Designing a nanobody against a bacterial TfoX N-terminal domain-containing protein

The target was a bacterial TfoX N-terminal domain-containing protein, possibly just one domain of it: MFGGVGLYRGDLFFAIVARDVLYLKVDDETRGSFERIGSRPFRPYPDRPGSMQYYDVPLAVLEDADDLLRRARGAVAAAQRGGEKKSTRRRR

The starting nanobody, numbered sequentially like the target, was: QVQLQESGGGLVQAGGSLRLSCAASGSNISDNMVGWYRQAPGKQREFVAISIDSGGVYAGSVKGRFTISRDNAKNTVYLQMNSLEPEDTAVYYCNVLTEEGAYWGQGTQVTVSA

This is the structural model for those sequences.
């Protein structure tokens, strides 16, 4: 069951809070840094075919405010790139 | 130029409640992640809670007892602490994560007697 709250910076959907876990949006540019620390993607339902490109934020990151800020900025940037992707190939 | 001032700490008996405040100036908290951290003597600083717009994330040890909230009109973040335990004794710090950087208050002491 998807029981979470979406978080926005302006109109940019960049994070999810579900069952007391924070997830931040990733894309191909940022996903690796989350995978390297063992973060896992948000999975609301088995029948949802689209990617939930939101990865959990572990306690170690929450306790390091500079790292949390860095990753949150990355999530907003990933959301910006995703919005551009819907109608354009890539920003140059 | 962001400045944060915590208040509301003090001495309280176990089972009691306190409400911490963090008044911000130099930036609007409405656009930012704001949180509370704490550090007990001889221990590393630990995460307590973070508020992100309308949601919040809590450390497991305080879940169900502590509530983070904000009043954007007063540019202030709160931490309501209920059912306090001696292990909650620490200096409590608020922080704000802005586009310009992370900013911290000076801390407020909370002491919970058995």
């Amino acid at each position: 069951m998807f029981g979470g709250v979406g978080l926005y910076r302006g109109d940019l959907f960049f994070a999810i809070v579900a069952r007391d876990v924070l997830y931040l949006k990733v894309d191909d540019e940022t996903r690796g840094s989350f995978e390297r620390i063992g973060s896992r993607p948000f999975r609301p339902y088995p029948d949802r075919p689209g990617s939930m490109q939101y990865y959990d934020v572990p306690l170690a990151v929450l306790e390091d405010a500079d790292d949390l800020l860095r990753r949150a900025r990355g999530a907003v940037a990933a959301a910006q790139r995703g919005g551009e992707k819907k109608s354009t190939r890539r920003r140059r | 130029q962001v400045q944060l001032q915590e208040s509301g700490g003090g001495l309280v008996q176990a089972g009691g409640s306190l409400r911490l405040s963090c008044a911000a100036s130099g930036s609007n908290i409405s656009d930012n992640m704001v949180g509370w951290y704490r550090q007990a003597p001889g221990k590393q600083r630990e995460f307590v809670a973070i508020s992100i717009d309308s949601g919040g994330v809590y450390a497991g040890s305080v879940k169900g007892r502590f509530t983070i909230s904000r009043d954007n009109a007063k540019n202030t973040v709160y931490l309501q602490m209920n059912s306090l335990e001696p292990e909650d004794t620490a200096v409590y710090y608020c922080n704000v994560l802005t586009e310009e950087g992370a900013y911290w208050g000076q801390g407020t002491q909370v002491t919970v007697s058995a």

All structures and binding effects described here were computed, not measured.

The first candidate changed L to N at position 97 and T to S at position 98, in CDR3. With these in place, the binder was predicted to bind worse. Its L97 had rested on the target's helical L68 and L69, while its T98 made a backbone hydrogen bond to target R73. No reliable pose emerged, so a polar asparagine facing leucines was only a possible cause. The starting design remained the parent, the best so far.

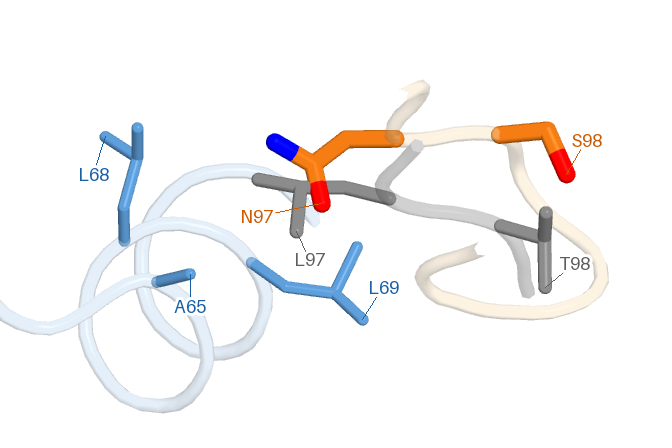
L to N at 97 and T to S at 98 near target A65, L68 and L69, with old side chains gray, new ones orange and target residues blue. Throughout, dashed lines are the polar contacts of just the one model drawn; the description keeps to bonds found in a majority of the models.

The next candidate changed I to L at position 50 in CDR2, with L to F at 97 and E to D at 100 in CDR3. For predicted binding, the combination was beneficial. Binder L50 settled against target L68, which isoleucine had only grazed, and the larger F97 reached target A65 as well as both leucines. Binder D100, N32 and F47 gained hydrogen bonds to target R73, R9 and E63, respectively. Fuller coverage of the nonpolar helix face may have helped, though no replacement was tested alone. This became the parent.

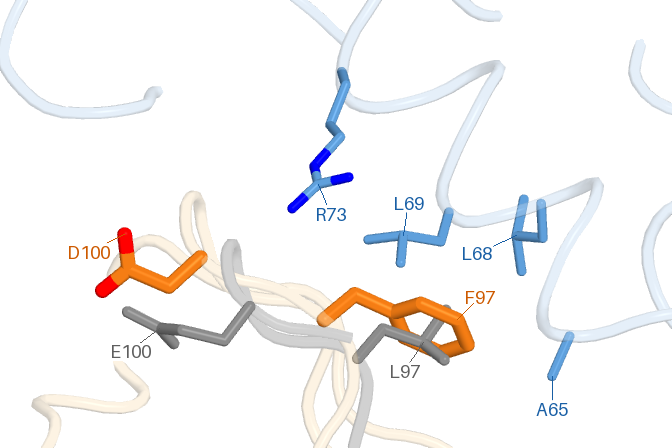
L to F at 97 and E to D at 100, with target A65, L68, L69 and R73.

With N to L at position 32 in CDR1, S to K at 54 in CDR2 and G to D at 101 in CDR3, the modelled association seemed to hold. Leucine could not keep the hydrogen bond from binder N32 to target R9, but binder M33 gained contact with target L7, perhaps compensating. The other two positions were peripheral before and after. The parent stayed.

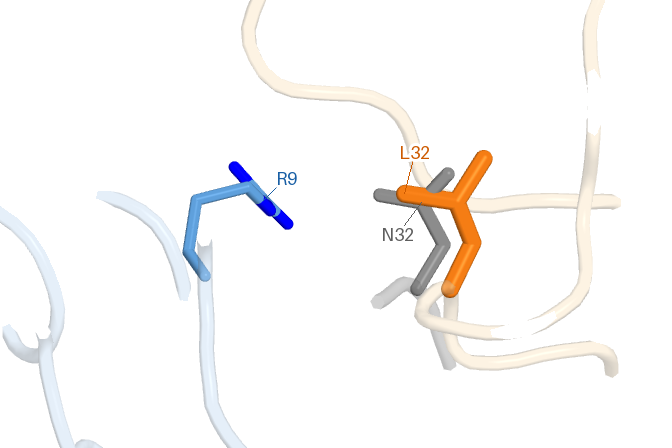
N to L at 32, with target R9.

Under M to V at position 33 in CDR1 and V to K at 57 in CDR2, interaction was predicted to be strongly disfavoured. Binder M33 had touched target L68, and binder V57 had lain against the target's strand residues V17 and L22. Burying a charge there could be costly, but the candidate had no dependable pose to confirm this and was dropped.

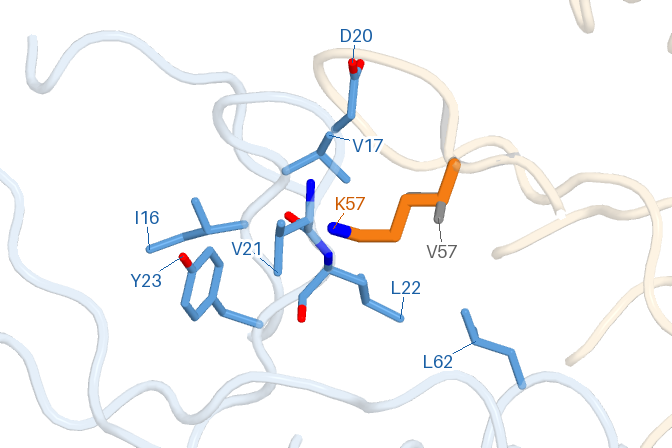
V to K at 57, laid onto the parent's pose, near target V17, D20 and L22.

With M to Y at position 33 and D to E at 100 in place, the binder was expected to bind worse. Its residue 33 left target L68 for L7, F14 and a hydrogen bond to the Y8 backbone, while its residue 100 lost the bond to target R73. Binder F47, L50 and I52 also lost contacts, suggesting that the bulky ring gained its partners at its neighbours' expense. Neither replacement was kept.

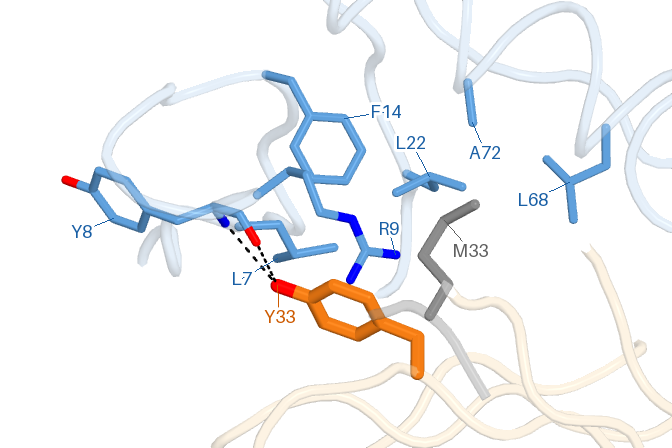
M to Y at 33, with target L7, Y8, F14 and L68.

Next came S to K at position 54 and G to A at 55, both in CDR2. As far as computed binding went, the pair was beneficial. Glycine had only skimmed target V5, whereas alanine's methyl group met target L7 and V17. Binder K54 merely brushed target L7. The added nonpolar packing on the strands plausibly outweighed contacts lost by binder N32, M33 and V57, although alanine's share was not isolated. This became the parent.

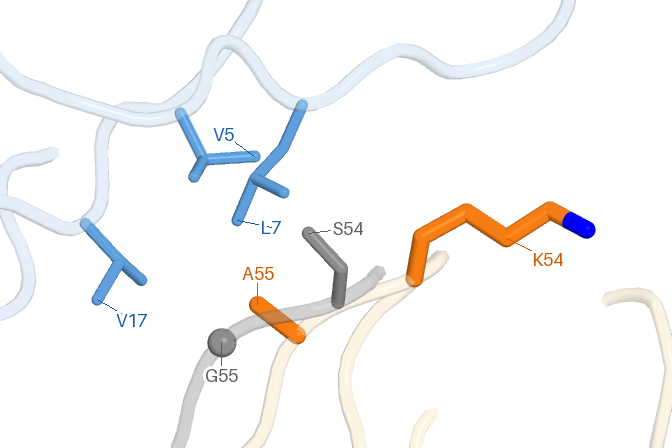
G to A at 55 and S to K at 54, with target V5, L7 and V17.

With A to E at position 55 and T to I at 98, the predicted association appeared unchanged. Glutamate kept alanine's contacts with target L7 and V17 and added V5, presumably through its nonpolar stem. Binder I98 lost the backbone bond to target R73. The gain and loss may have cancelled, and the parent was retained.

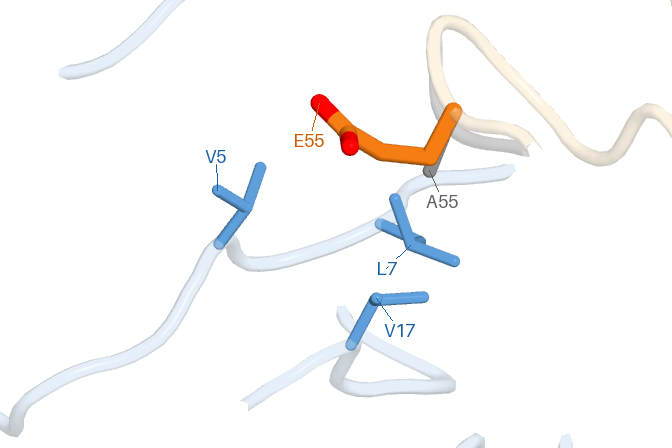
A to E at 55, with target V5, L7 and V17.

Under D to G at position 31 in CDR1 and G to S at 101, the modelled interaction was essentially unaffected. Binder D31 had no stable partner in the parent, whereas G31 and its neighbour N32 both hydrogen-bonded to target R9. Binder residue 101 stayed marginal. Such polar bonds may do little more than replace bonds to water. The parent stood.

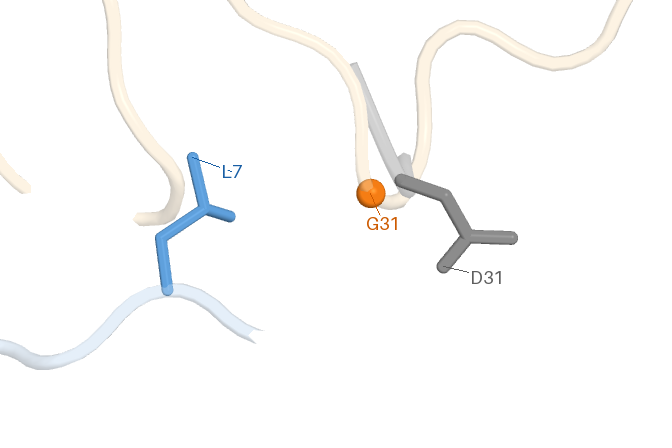
D to G at 31 with target L7, the old binder laid onto the new pose.

With D to G at position 53 in CDR2 and D to E at 100 in place, the binder was predicted to bind about as well. Glycine gave up aspartate's packing against target L7 and its bond to the Y8 backbone, while binder V57 regained target V17. Either acid at 100 only grazed target R73 here. Binder D53 thus seemed dispensable, but the parent was kept.

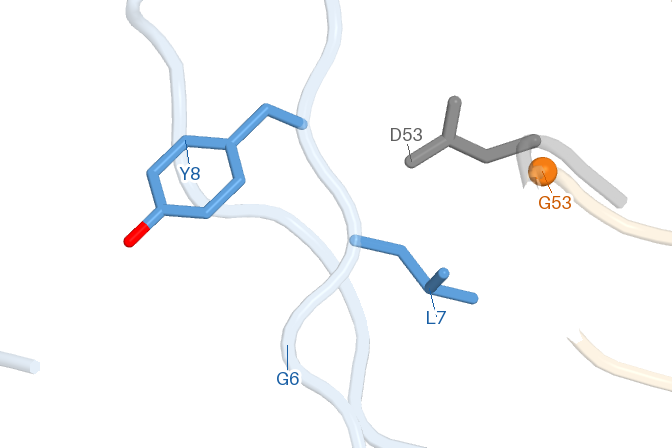
D to G at 53, with target G6, L7 and Y8.

Another candidate changed F to A at position 97 and T to I at 98. For predicted binding, this was neutral. Alanine kept target L69 but lost A65 and L68, and this time binder I98 preserved the backbone bond to target R73. Binder M33 now touched both target leucines, possibly standing in for the missing ring. The parent stayed.

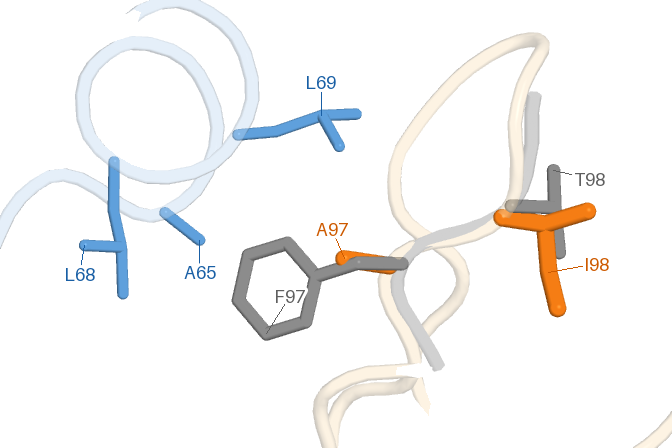
F to A at 97 and T to I at 98, with target A65, L68 and L69.

With M to L at position 33 and E to A at 99 in CDR3, the computed association deteriorated sharply. Leucine scarcely reached target A72, where methionine had packed, and binder F47 lost target L59. Yet binder A99 kept the backbone bond to target R73, and binder E46 no longer sat near the like charge of target E63. These contacts did not explain so large a drop. The candidate was discarded.

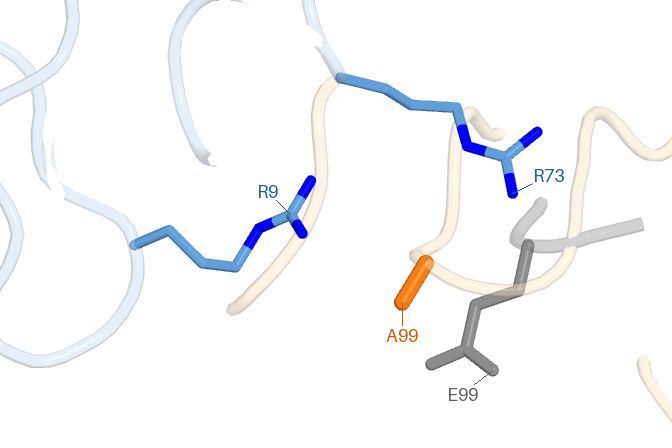
E to A at 99, with target R9 and R73.

Under L to F at position 50 and N to R at 95 in CDR3, interaction was predicted to be heavily disfavoured. Binder L50 had fitted against target L68, and binder N95 had just reached target A65. Two larger side chains may have crowded the helix, but without a trustworthy pose this remained conjecture. Neither was kept.

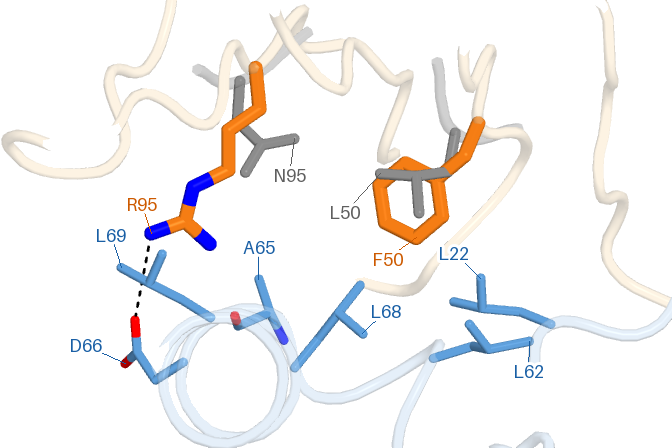
L to F at 50 and N to R at 95, near target L62, A65, D66 and L68.

With L to A at position 50, F to L at 97 and G to A at 101 in place, the binder was expected to bind far worse. Its A50 no longer reached target L68, its L97 lost target A65, and its residue 101 remained peripheral. Since even alanine had been tolerated at 97, a gap at 50 was the likelier cause, though unproven. The parent stood.

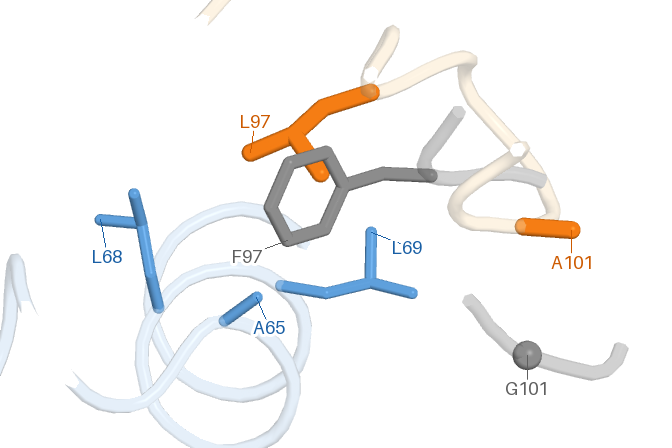
F to L at 97 and G to A at 101, with target A65, L68 and L69.

The next candidate combined D to G at position 53, F to R at 97 and D to E at 100. As far as modelled binding went, this was detrimental. The replacements at 53 and 100 had been neutral together on the same parent, which singled out arginine. It touched target A65 and L69 but lost L68, and its charge probably suited this nonpolar patch poorly. The candidate was dropped.

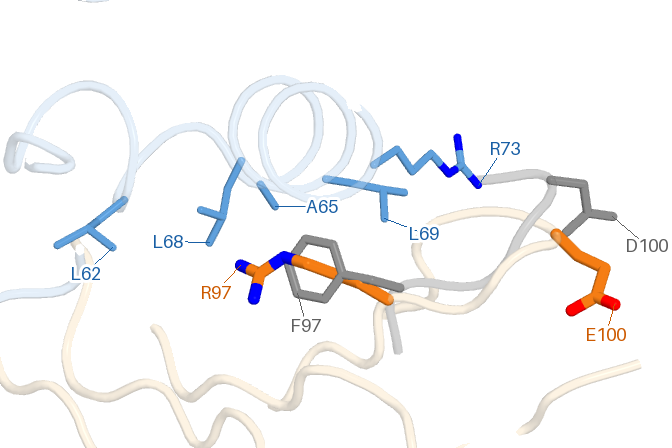
F to R at 97 and D to E at 100, near target A65, L68, L69 and R73.

With L to I at position 50, F to L at 97 and E to D at 99, the predicted association seemed to hold. Restoring the starting residues at 50 and 97 weakened contact with target L68 and A65, respectively. However, binder D99 formed a salt bridge with target R9 and binder M33 met target L68, which may have offset those losses. The parent was retained.

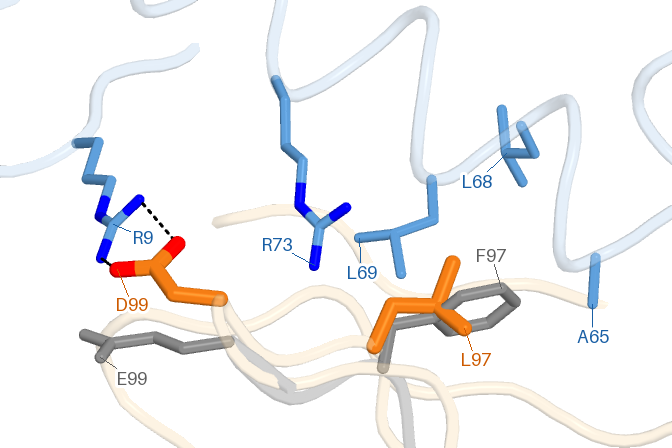
F to L at 97 and E to D at 99, with target R9, A65, L68, L69 and R73.

Under D to P at position 53, N to R at 95 and E to G at 99, the computed interaction was disfavoured. Arginine packed against target A65, bonded to its backbone and paired with target D66. Meanwhile proline lost the bond to target Y8, glycine lost that to target R73, and binder Y37 and F97 each shed some helix packing. The new salt bridge apparently could not repay those costs, and the parent stayed.

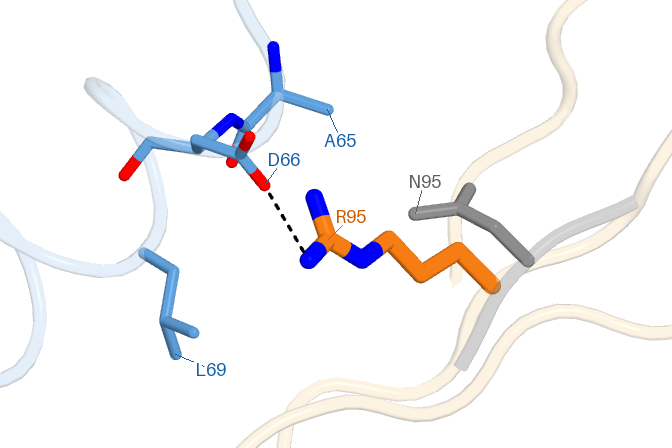
N to R at 95, with target A65, D66 and L69.

With L to F at position 50 and F to M at 97 in place, the binder was predicted to bind much worse. Its F50 touched target L62 as well as L68, and its M97 kept the former ring's partners, so lost contacts offered no explanation. Both candidates with F50 fared very poorly, hinting at a strained fit there. This one was also discarded.

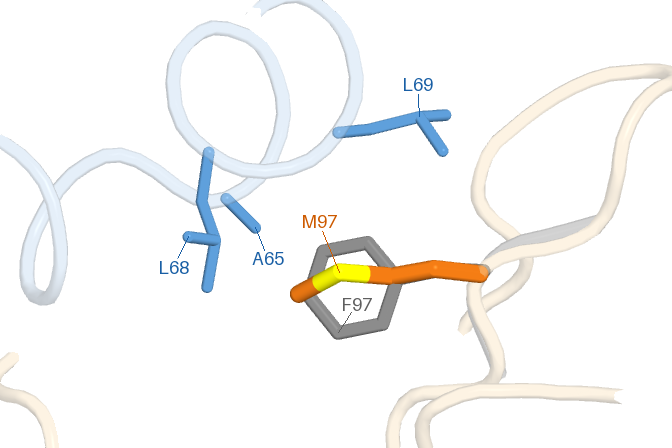
F to M at 97, with target A65, L68 and L69.

Another candidate changed G to S at position 56 in CDR2 and T to S at 98. For predicted binding, the pair was beneficial. Binder residue 56 still only brushed target V17, and residue 98 kept its backbone bond to target R73, leaving the gain unexplained by contacts. Both replacements were kept.

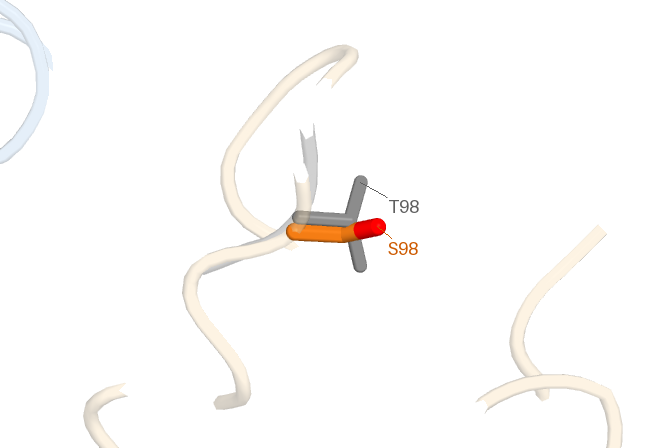
T to S at 98, with no target residue close enough to draw.

That candidate was the best overall, with a confidently modelled interface and far better predicted binding than the start. It carried the new residues L50, K54, A55, S56, F97, S98 and D100: QVQLQESGGGLVQAGGSLRLSCAASGSNISDNMVGWYRQAPGKQREFVALSIDKASVYAGSVKGRFTISRDNAKNTVYLQMNSLEPEDTAVYYCNVFSEDGAYWGQGTQVTVSA

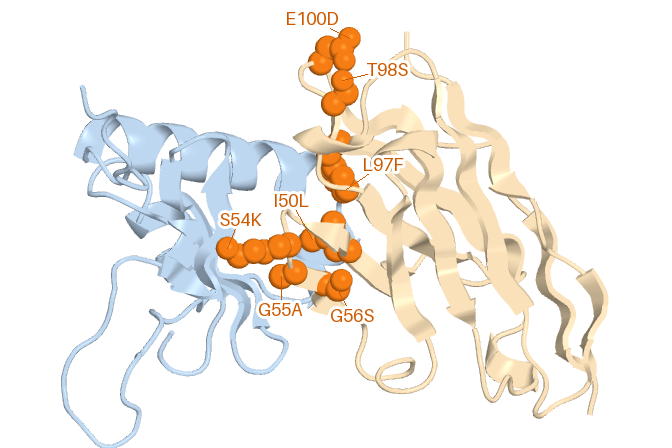
The final complex, with the target pale blue, the binder pale orange and side chains that differ from the start as orange spheres.

Overall, the predictions favoured nonpolar coverage of two target surfaces. Against the target's helical A65, L68, L69 and A72, they favoured a binder with a medium-sized leucine at 50, a flexible methionine at 33 and phenylalanine at 97, although smaller nonpolar residues at 97 were tolerated in some combinations. Against the target's strand residues L7, F14 and V17, they favoured binder I52, A55 and V57, with glutamate tolerated at 55.

Around these patches, binder S98 and E99 made backbone bonds to target R73, and an acid at 99 could pair with target R9. The binder's framework, never varied, also contributed: Y37, F47 and W104 lay along the target's L59 to A65 stretch, and binder K63 paired with target D20. The predictions disfavoured arginine at binder position 97. Less certainly, because replacements came together, they argued against asparagine at 97, alanine or phenylalanine at 50, lysine at 57, arginine at 95, replacing M33 and removing the acid at 99.